Designing a minibinder for a Mor transcription activator domain-containing protein

The binder covers a largely helical surface of the Mor transcription activator domain-containing protein, where arginines and lysines lie among leucines and isoleucines.

The target sequence is: MSYKKATHVLPHDLLLKVQEYIDGEFLYIPRISDNKKSWGETTSTRQELQDRNHRIYNDYLAGKGMDSLAEKYFLSLKSIQRIIRQLKKEYN

The starting binder, 91 residues long, is: PSTEEQFEEIKDLLSIERELFDTFGENGLDADDLEFFLRQYGMSPEEFYSELEFAISVFSMLVENYGNERARAYLERLKRLRELVKEIMSR

The predicted pose of the binder on its target:
């Protein structure tokens, strides 16, 4: 069985976020389906981006400050403002 | 625009570039992905192109006049994004 060190594979910020859920243990990460590539891996990535942005917007509606959102989601303050502005337009 | 506004524009663009490549990967990014990404951020291709042209001019100056090797890597990625944006704008 082949193992990969998370410190050699993941960006540091992502590793810290994974450690919020599991720390000091082995984690199996399933293979991405080849059928998703025939339907477009881009489609899955786009859904993940949209899902993240909806979570940002929901957090904003729940009263979280934009500085807190920038820290939580690893985005610039300006990017958080743009995402919120865009989603406000879509829900109107 | 003032020097402070230009500096903030560069910082914002670099943050967007970082996220764009973190999201789609450098080798997998195409014009359709970039267009989708810009829509999620409420940014028009024309606005993004304008920011790219300014950043490209700054990093080109750093590479050509001062030999800044770190700016060279950013310059190449910005030029690639400019070509993708041109493709979007030509549709």
């Amino acid at each position: 069985m082949s193992y990969k060190k998370a410190t050699h594979v993941l960006p540091h910020d992502l590793l810290l976020k994974v450690q919020e859920y599991i720390d000091g243990e082995f984690l199996y990460i399933p293979r991405i389906s080849d059928n998703k590539k025939s339907w477009g891996e881009t489609t899955s990535t786009r859904q993940e981006l949209q899902d993240r942005n909806h979570r940002i917007y929901n957090d904003y509606l729940a009263g979280k400050g934009m500085d807190s959102l920038a820290e939580k989601y690893f985005l610039s303050l300006k990017s958080i403002q743009r995402i919120i502005r865009q989603l406000k337009k879509e829900y109107n | 625009p003032s020097t402070e506004e230009q500096f903030e524009e560069i910082k914002d663009l670099l943050s967007i570039e970082r996220e764009l490549f973190d999201t789609f990967g450098e080798n997998g990014l195409d014009a359709d992905d970039l267009e989708f990404f810009l829509r999620q951020y409420g940014m028009s291709p024309e606005e993004f192109y304008s920011e790219l042209e300014f950043a490209i001019s700054v990093f080109s100056m750093l590479v050509e006049n001062y030999g800044n090797e770190r700016a060279r890597a950013y310059l190449e990625r910005l030029k690639r994004l400019r070509e993708l944006v041109k493709e979007i704008m030509s549709r």

All structures and binding effects here are computed, and would need experiments to confirm them. Each design edits the reference, the best binder so far. Edited residues are the binder's, and the partners they contact are the target's.

Q: What happens on changing isoleucine 16 to valine, tyrosine 41 to glutamate and asparagine 65 to glutamate?

A: The design ranks higher and becomes the reference. In helix 2, Tyr41 hydrogen-bonds to Arg52 and rests against Ser79 and Ile83. In a shifted pose, Glu41 forms salt bridges with Arg52 and Arg82 and hydrogen-bonds to Ser79. Val16 and Glu65 only graze the target. An acid plausibly suits this basic patch, though no edit is tested alone.

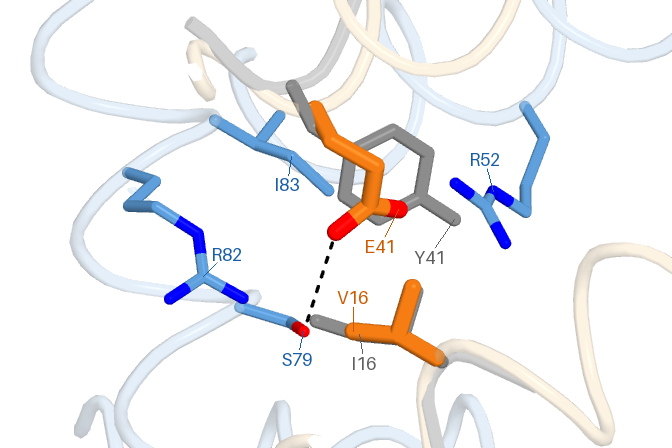
Tyrosine 41 to glutamate and isoleucine 16 to valine near Arg52, Ser79 and Arg82, with old side chains gray, new ones orange and target residues blue. These views use one predicted model apiece and draw its polar contacts as dashes; the discussion ignores those that don't recur across predictions.

Q: What about glutamine 6 to tryptophan, aspartate 12 to glutamate and phenylalanine 24 to arginine, all in helix 1?

A: It ranks far lower, with no reliable placement. In the reference, Gln6 meets Leu14, Asp12 pairs with Arg82, and Phe24 lies against Thr45 and Arg46. An arginine at 24 might repel Arg46.

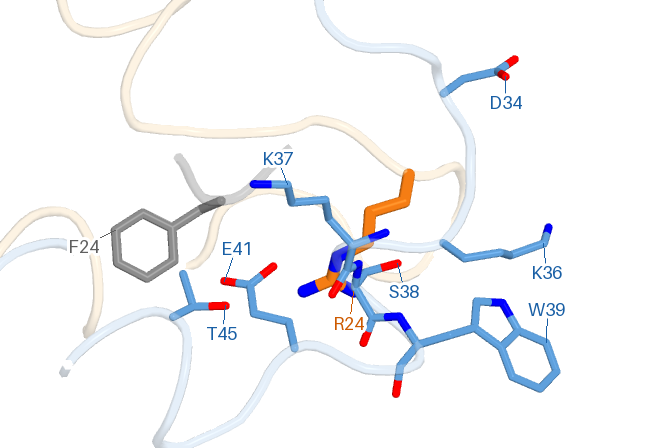
Phenylalanine 24 to arginine near target Lys37 and Thr45.

Q: How does helix 2 take aspartate 33 to leucine and phenylalanine 36 to tyrosine?

A: Predicted affinity is lower. Leu33 trades a salt bridge with Arg46 for contact with Thr42. Tyr36 hydrogen-bonds to the Arg46 backbone but gives up the phenylalanine's packing against Leu49 and Gln50. The new contacts apparently fail to repay these losses.

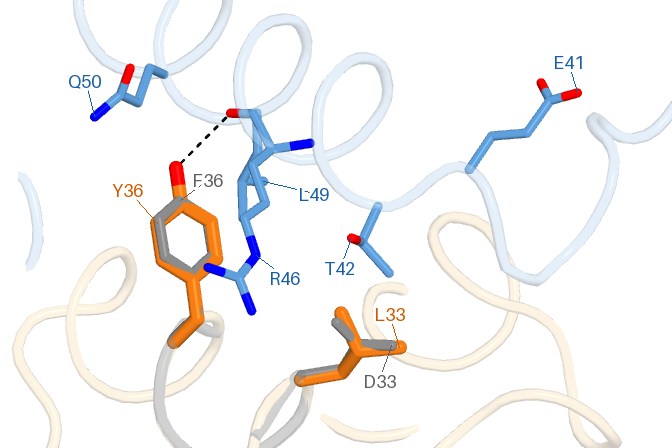
Phenylalanine 36 to tyrosine and aspartate 33 to leucine near target Thr42, Arg46 and Leu49.

Q: What follows from glutamate 9 to arginine in helix 1 and isoleucine 88 to valine in helix 4?

A: This design comes out ahead in the prediction, and both edits are kept. Neither position holds a lasting target contact before or after. The pose shifts and binder Thr3 and Glu4 lose their contacts, so the interface does not explain the gain.

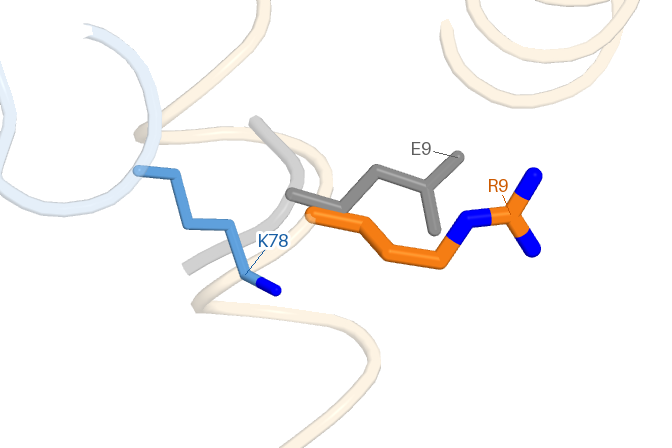
Glutamate 9 to arginine, shown with target Lys78.

Q: And serine 15 to leucine, phenylalanine 36 to histidine and phenylalanine 37 to valine?

A: The design falls far behind in the prediction, and its pose is uncertain. Ser15 and Phe37 only brush the target, whereas Phe36 lies against Arg46, Leu49 and Gln50. A smaller, more polar histidine may fill that site poorly.

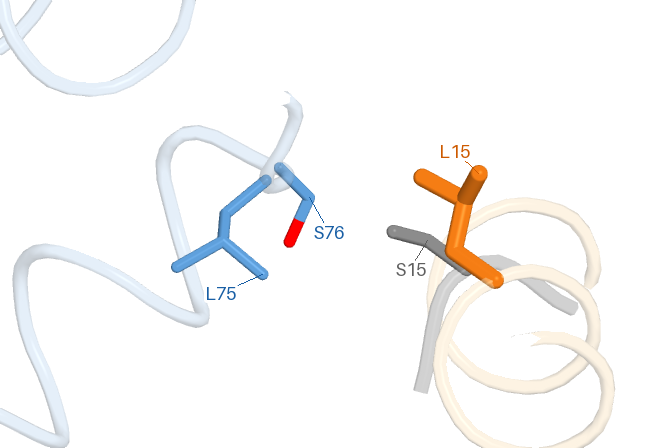
Serine 15 to leucine near target Leu75 and Ser76.

Q: What comes of valine 16 to glutamate, phenylalanine 24 to glutamine and methionine 43 to glutamine?

A: It ranks far lower and has no dependable pose. Polar amides replace the Phe24 ring, beside Thr45 and Arg46, and the loop residue Met43, against Arg82. Lost nonpolar packing is one possible cause.

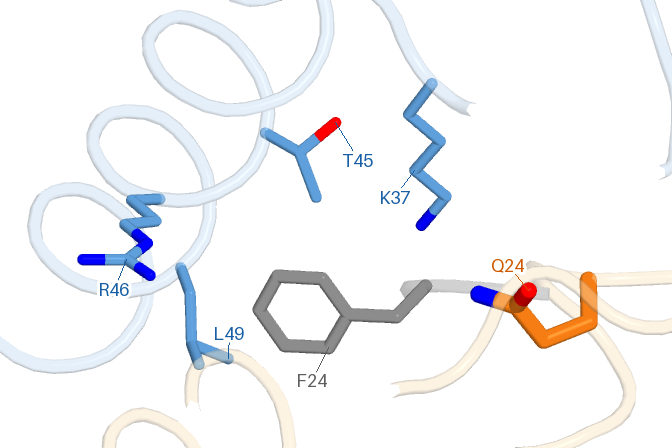
Phenylalanine 24 to glutamine near target Thr45 and Arg46.

Q: How do phenylalanine 24 to methionine and methionine 43 to lysine fare?

A: Together they are predicted to destabilize the complex greatly. Met24 keeps Thr45 but loses Arg46 and a backbone hydrogen bond to Lys37. Lys43 still lies against Arg82, bringing two positive charges close, which is probably unfavorable.

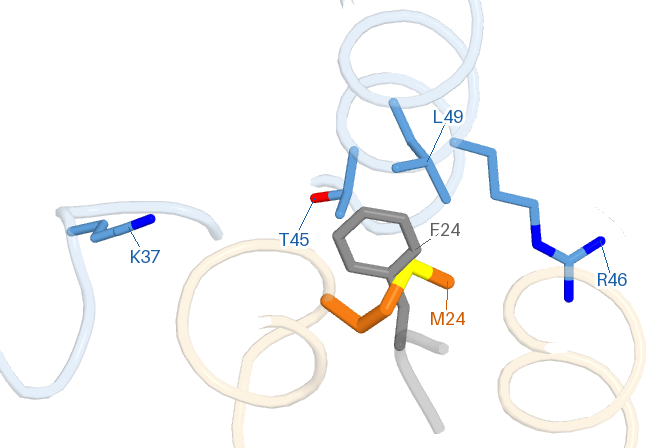
Phenylalanine 24 to methionine near target Lys37, Thr45 and Arg46.

Q: What about valine 16 to leucine with phenylalanine 36 to serine?

A: Predicted affinity is much lower. Leu16 gains packing against Arg82, but Ser36 retains only Arg46, and binder Asp32 loses its backbone hydrogen bond to that arginine. Serine seems too small to reach Leu49 and Gln50.

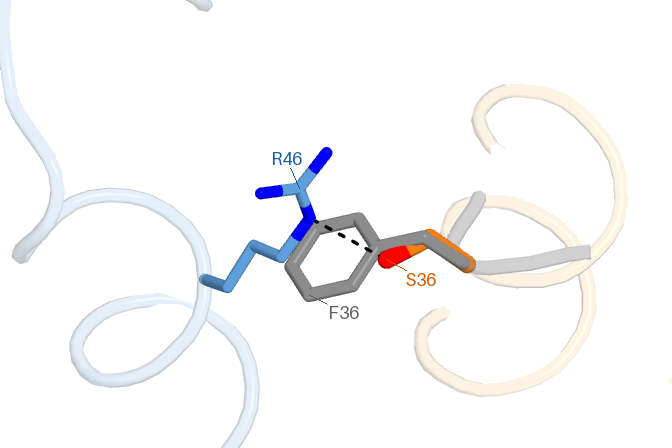
Phenylalanine 36 to serine beside target Arg46.

Q: What happens with valine 16 to histidine and glutamine 40 to valine?

A: The pair ranks far lower. His16 hydrogen-bonds to Ser79 and Arg82, while binder Glu41 loses its bonds to both, suggesting competition for the same partners. In helix 2, Val40 keeps Leu49 but loses a backbone hydrogen bond to Asn53.

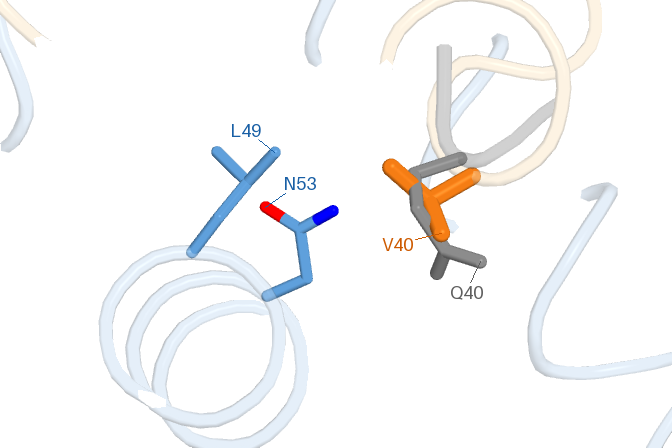
Glutamine 40 to valine near target Leu49 and Asn53.

Q: How does helix 1 take aspartate 12 to serine and phenylalanine 24 to tyrosine?

A: The prediction puts this design far behind. Ser12 still touches Lys78 but lacks the aspartate's salt bridge to Arg82 and hydrogen bond to Ser76. Tyr24 keeps only Thr45, so even an added hydroxyl may disturb the ring's fit.

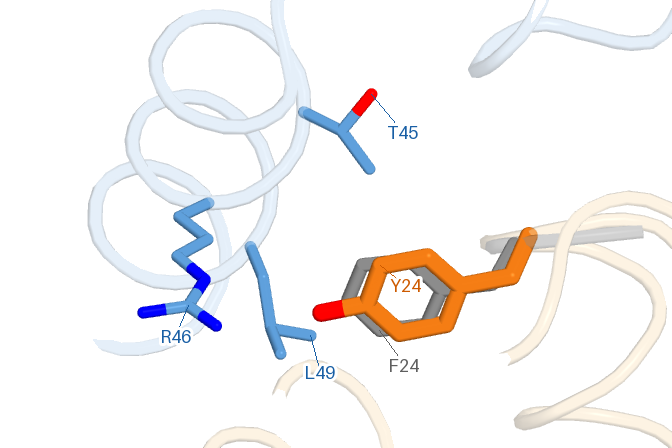
Phenylalanine 24 to tyrosine near target Thr45 and Arg46.

Q: And valine 16 to threonine, glycine 25 to aspartate and glutamate 41 to aspartate?

A: It ranks much lower, without a trustworthy pose. Val16 and Gly25 make only glancing contacts, while Glu41 holds Ser79 and Arg82. A shorter acid may not reach both, and the loop may need glycine's flexibility.

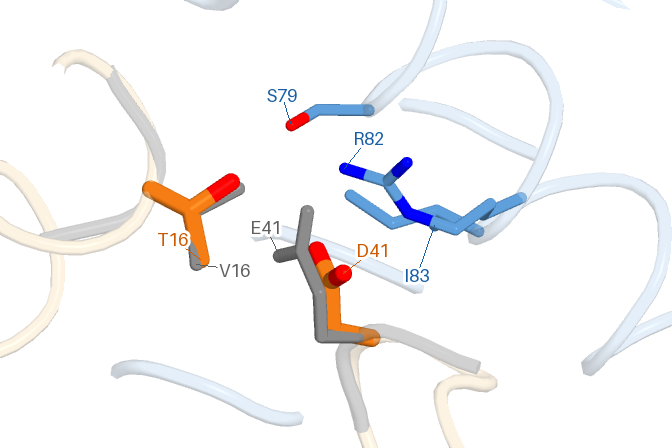
Glutamate 41 to aspartate and valine 16 to threonine near target Ser79 and Arg82.

Q: What if phenylalanine 36 to asparagine accompanies glutamate 41 to aspartate?

A: Predicted affinity is far lower, and the binder sits differently. Asp41 keeps the Arg82 salt bridge but loses Ser79, while Asn36 retains none of the ring's contacts. Either loss could contribute.

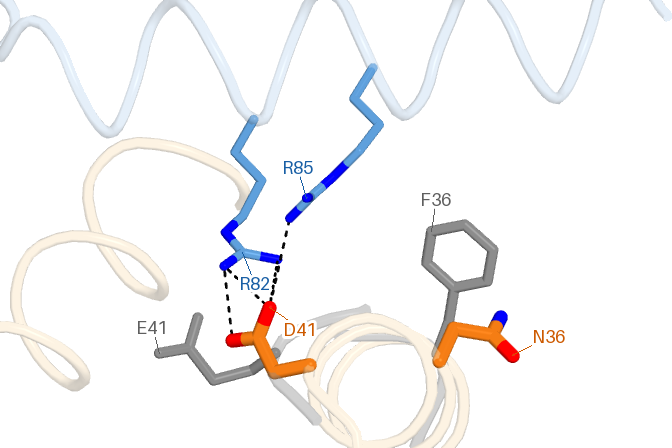
Glutamate 41 to aspartate and phenylalanine 36 to asparagine, with target Arg82 and Arg85.

Q: What comes of aspartate 12 to glutamine, glycine 42 to asparagine and methionine 43 to glutamate?

A: The design ranks far lower and cannot be placed reliably. All three original residues lie near Arg82: Asp12 pairs with it, Gly42 grazes it and Met43 rests on it. An acid at 43 apparently cannot make up for disturbing this arrangement.

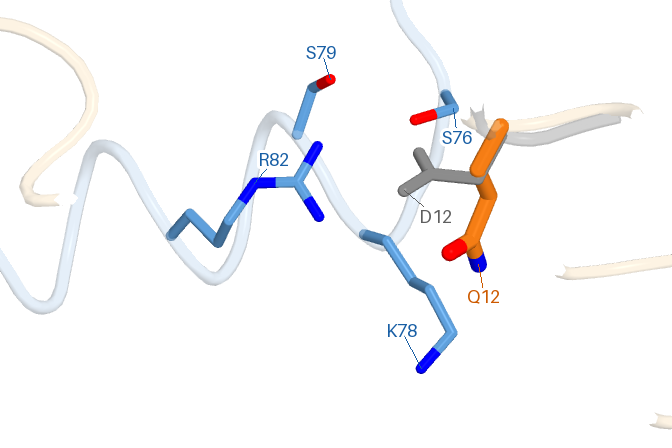
Aspartate 12 to glutamine near target Ser76, Lys78 and Arg82.

Q: How do aspartate 33 to asparagine and arginine 39 to glutamate fare in helix 2?

A: They are predicted to stabilize the complex, giving a new reference. Asn33 holds Arg46 by a hydrogen bond in place of a salt bridge, and position 39 skims Gln86 either way. Glu39 may suit the basic surface better than arginine. Binder Thr3 gains contacts as the pose shifts, but it does so in several lower-ranked designs too.

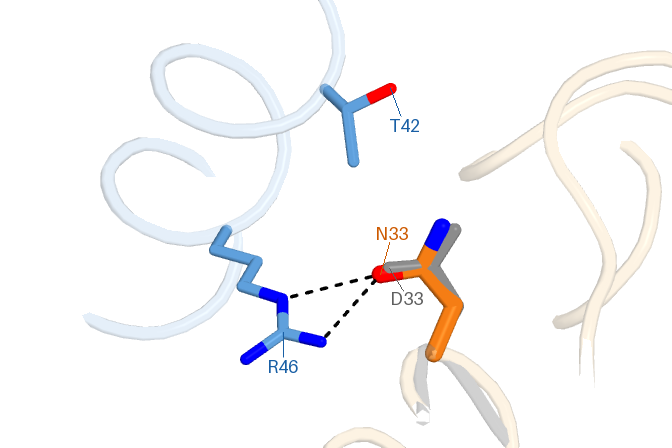
Aspartate 33 to asparagine near target Thr42 and Arg46.

Q: What about arginine 18 to proline, glutamate 19 to valine and arginine 70 to lysine?

A: This design comes out far behind in the prediction. Val19 touches Ile32 instead of pairing with Arg52 and resting against Leu75. Pro18 keeps Tyr28 but may strain helix 1. In helix 4, Lys70 retains Ile22 but loses a hydrogen bond to the Glu25 backbone.

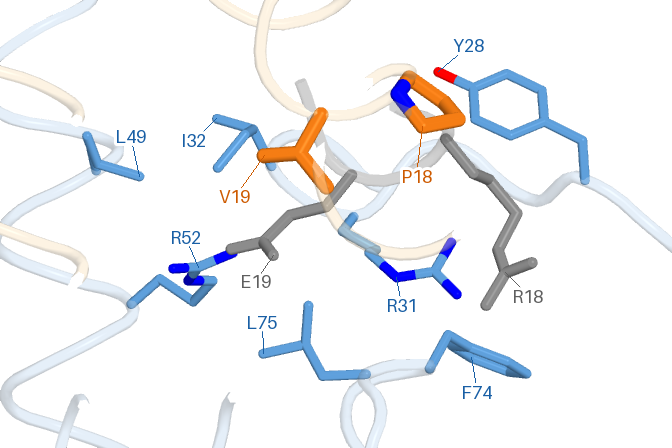
Glutamate 19 to valine and arginine 18 to proline near target Tyr28, Ile32, Arg52 and Leu75.

Q: What follows from asparagine 27 to lysine, aspartate 30 to serine and asparagine 33 to aspartate?

A: Predicted affinity is higher, and all three edits carry forward. Asp33 restores the Arg46 salt bridge, and binder Arg70 gains contact with Asp23. Loop positions 27 and 30 have no lasting partners before or after. Designs have now improved with position 33 edited in both directions, so the accompanying edits probably matter.

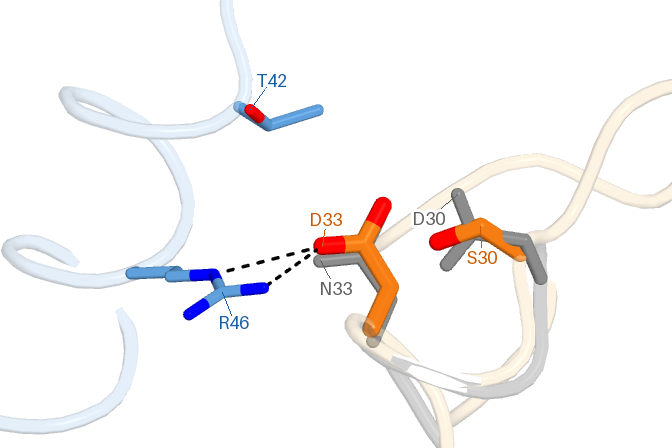
Asparagine 33 to aspartate and aspartate 30 to serine, with target Thr42 and Arg46.

Q: What happens with threonine 3 to arginine, phenylalanine 36 to tyrosine and glutamate 47 to methionine?

A: It ranks lower. In helix 1, Arg3 turns a hydrogen bond with Asp13 into a salt bridge and trades Lys17 for Pro11. Position 47 has no steady partner either way. Tyr36 again bonds to the Arg46 backbone and loses Gln50, hinting that phenylalanine fits better.

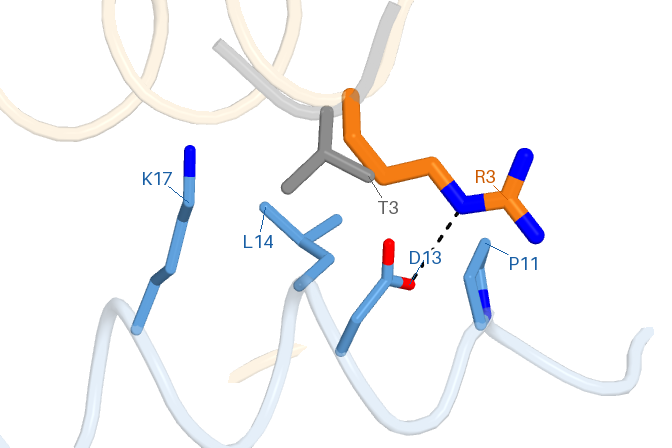
Threonine 3 to arginine near target Pro11, Asp13 and Lys17.

The best design overall is the reference that introduces Lys27 and Ser30, and it ranks far higher than the start. It also carries Arg9, Val16, Glu39, Glu41, Glu65 and Val88.

Its sequence is: PSTEEQFERIKDLLSVERELFDTFGEKGLSADDLEFFLEQEGMSPEEFYSELEFAISVFSMLVEEYGNERARAYLERLKRLRELVKEVMSR

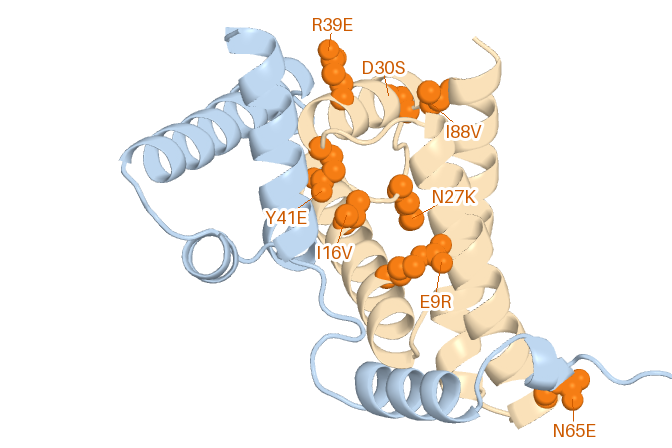
The final complex, with the target pale blue, the binder pale orange and side chains that differ from the start as orange spheres.

The predictions favor acids facing the target's arginines: binder Asp12 and Glu41 at Arg82, Glu19 at Arg52, and Asp33 at Arg46, where asparagine also appears tolerated. They favor phenylalanine at binder positions 24 and 36, covering the target from Thr45 to Gln50, along with methionine at 43 and a compact valine at 16. In the modelled complex, binder Phe7, Val58, Phe59 and Leu62 also cover a nonpolar patch around target Val18, though no edit tests them.

The predictions disfavor designs that replace either phenylalanine at 24 or 36, even with tyrosine, shorten Glu41, remove the acids at 12 or 19, or put lysine against target Arg82. Because the edits come in groups, each preference is an inference.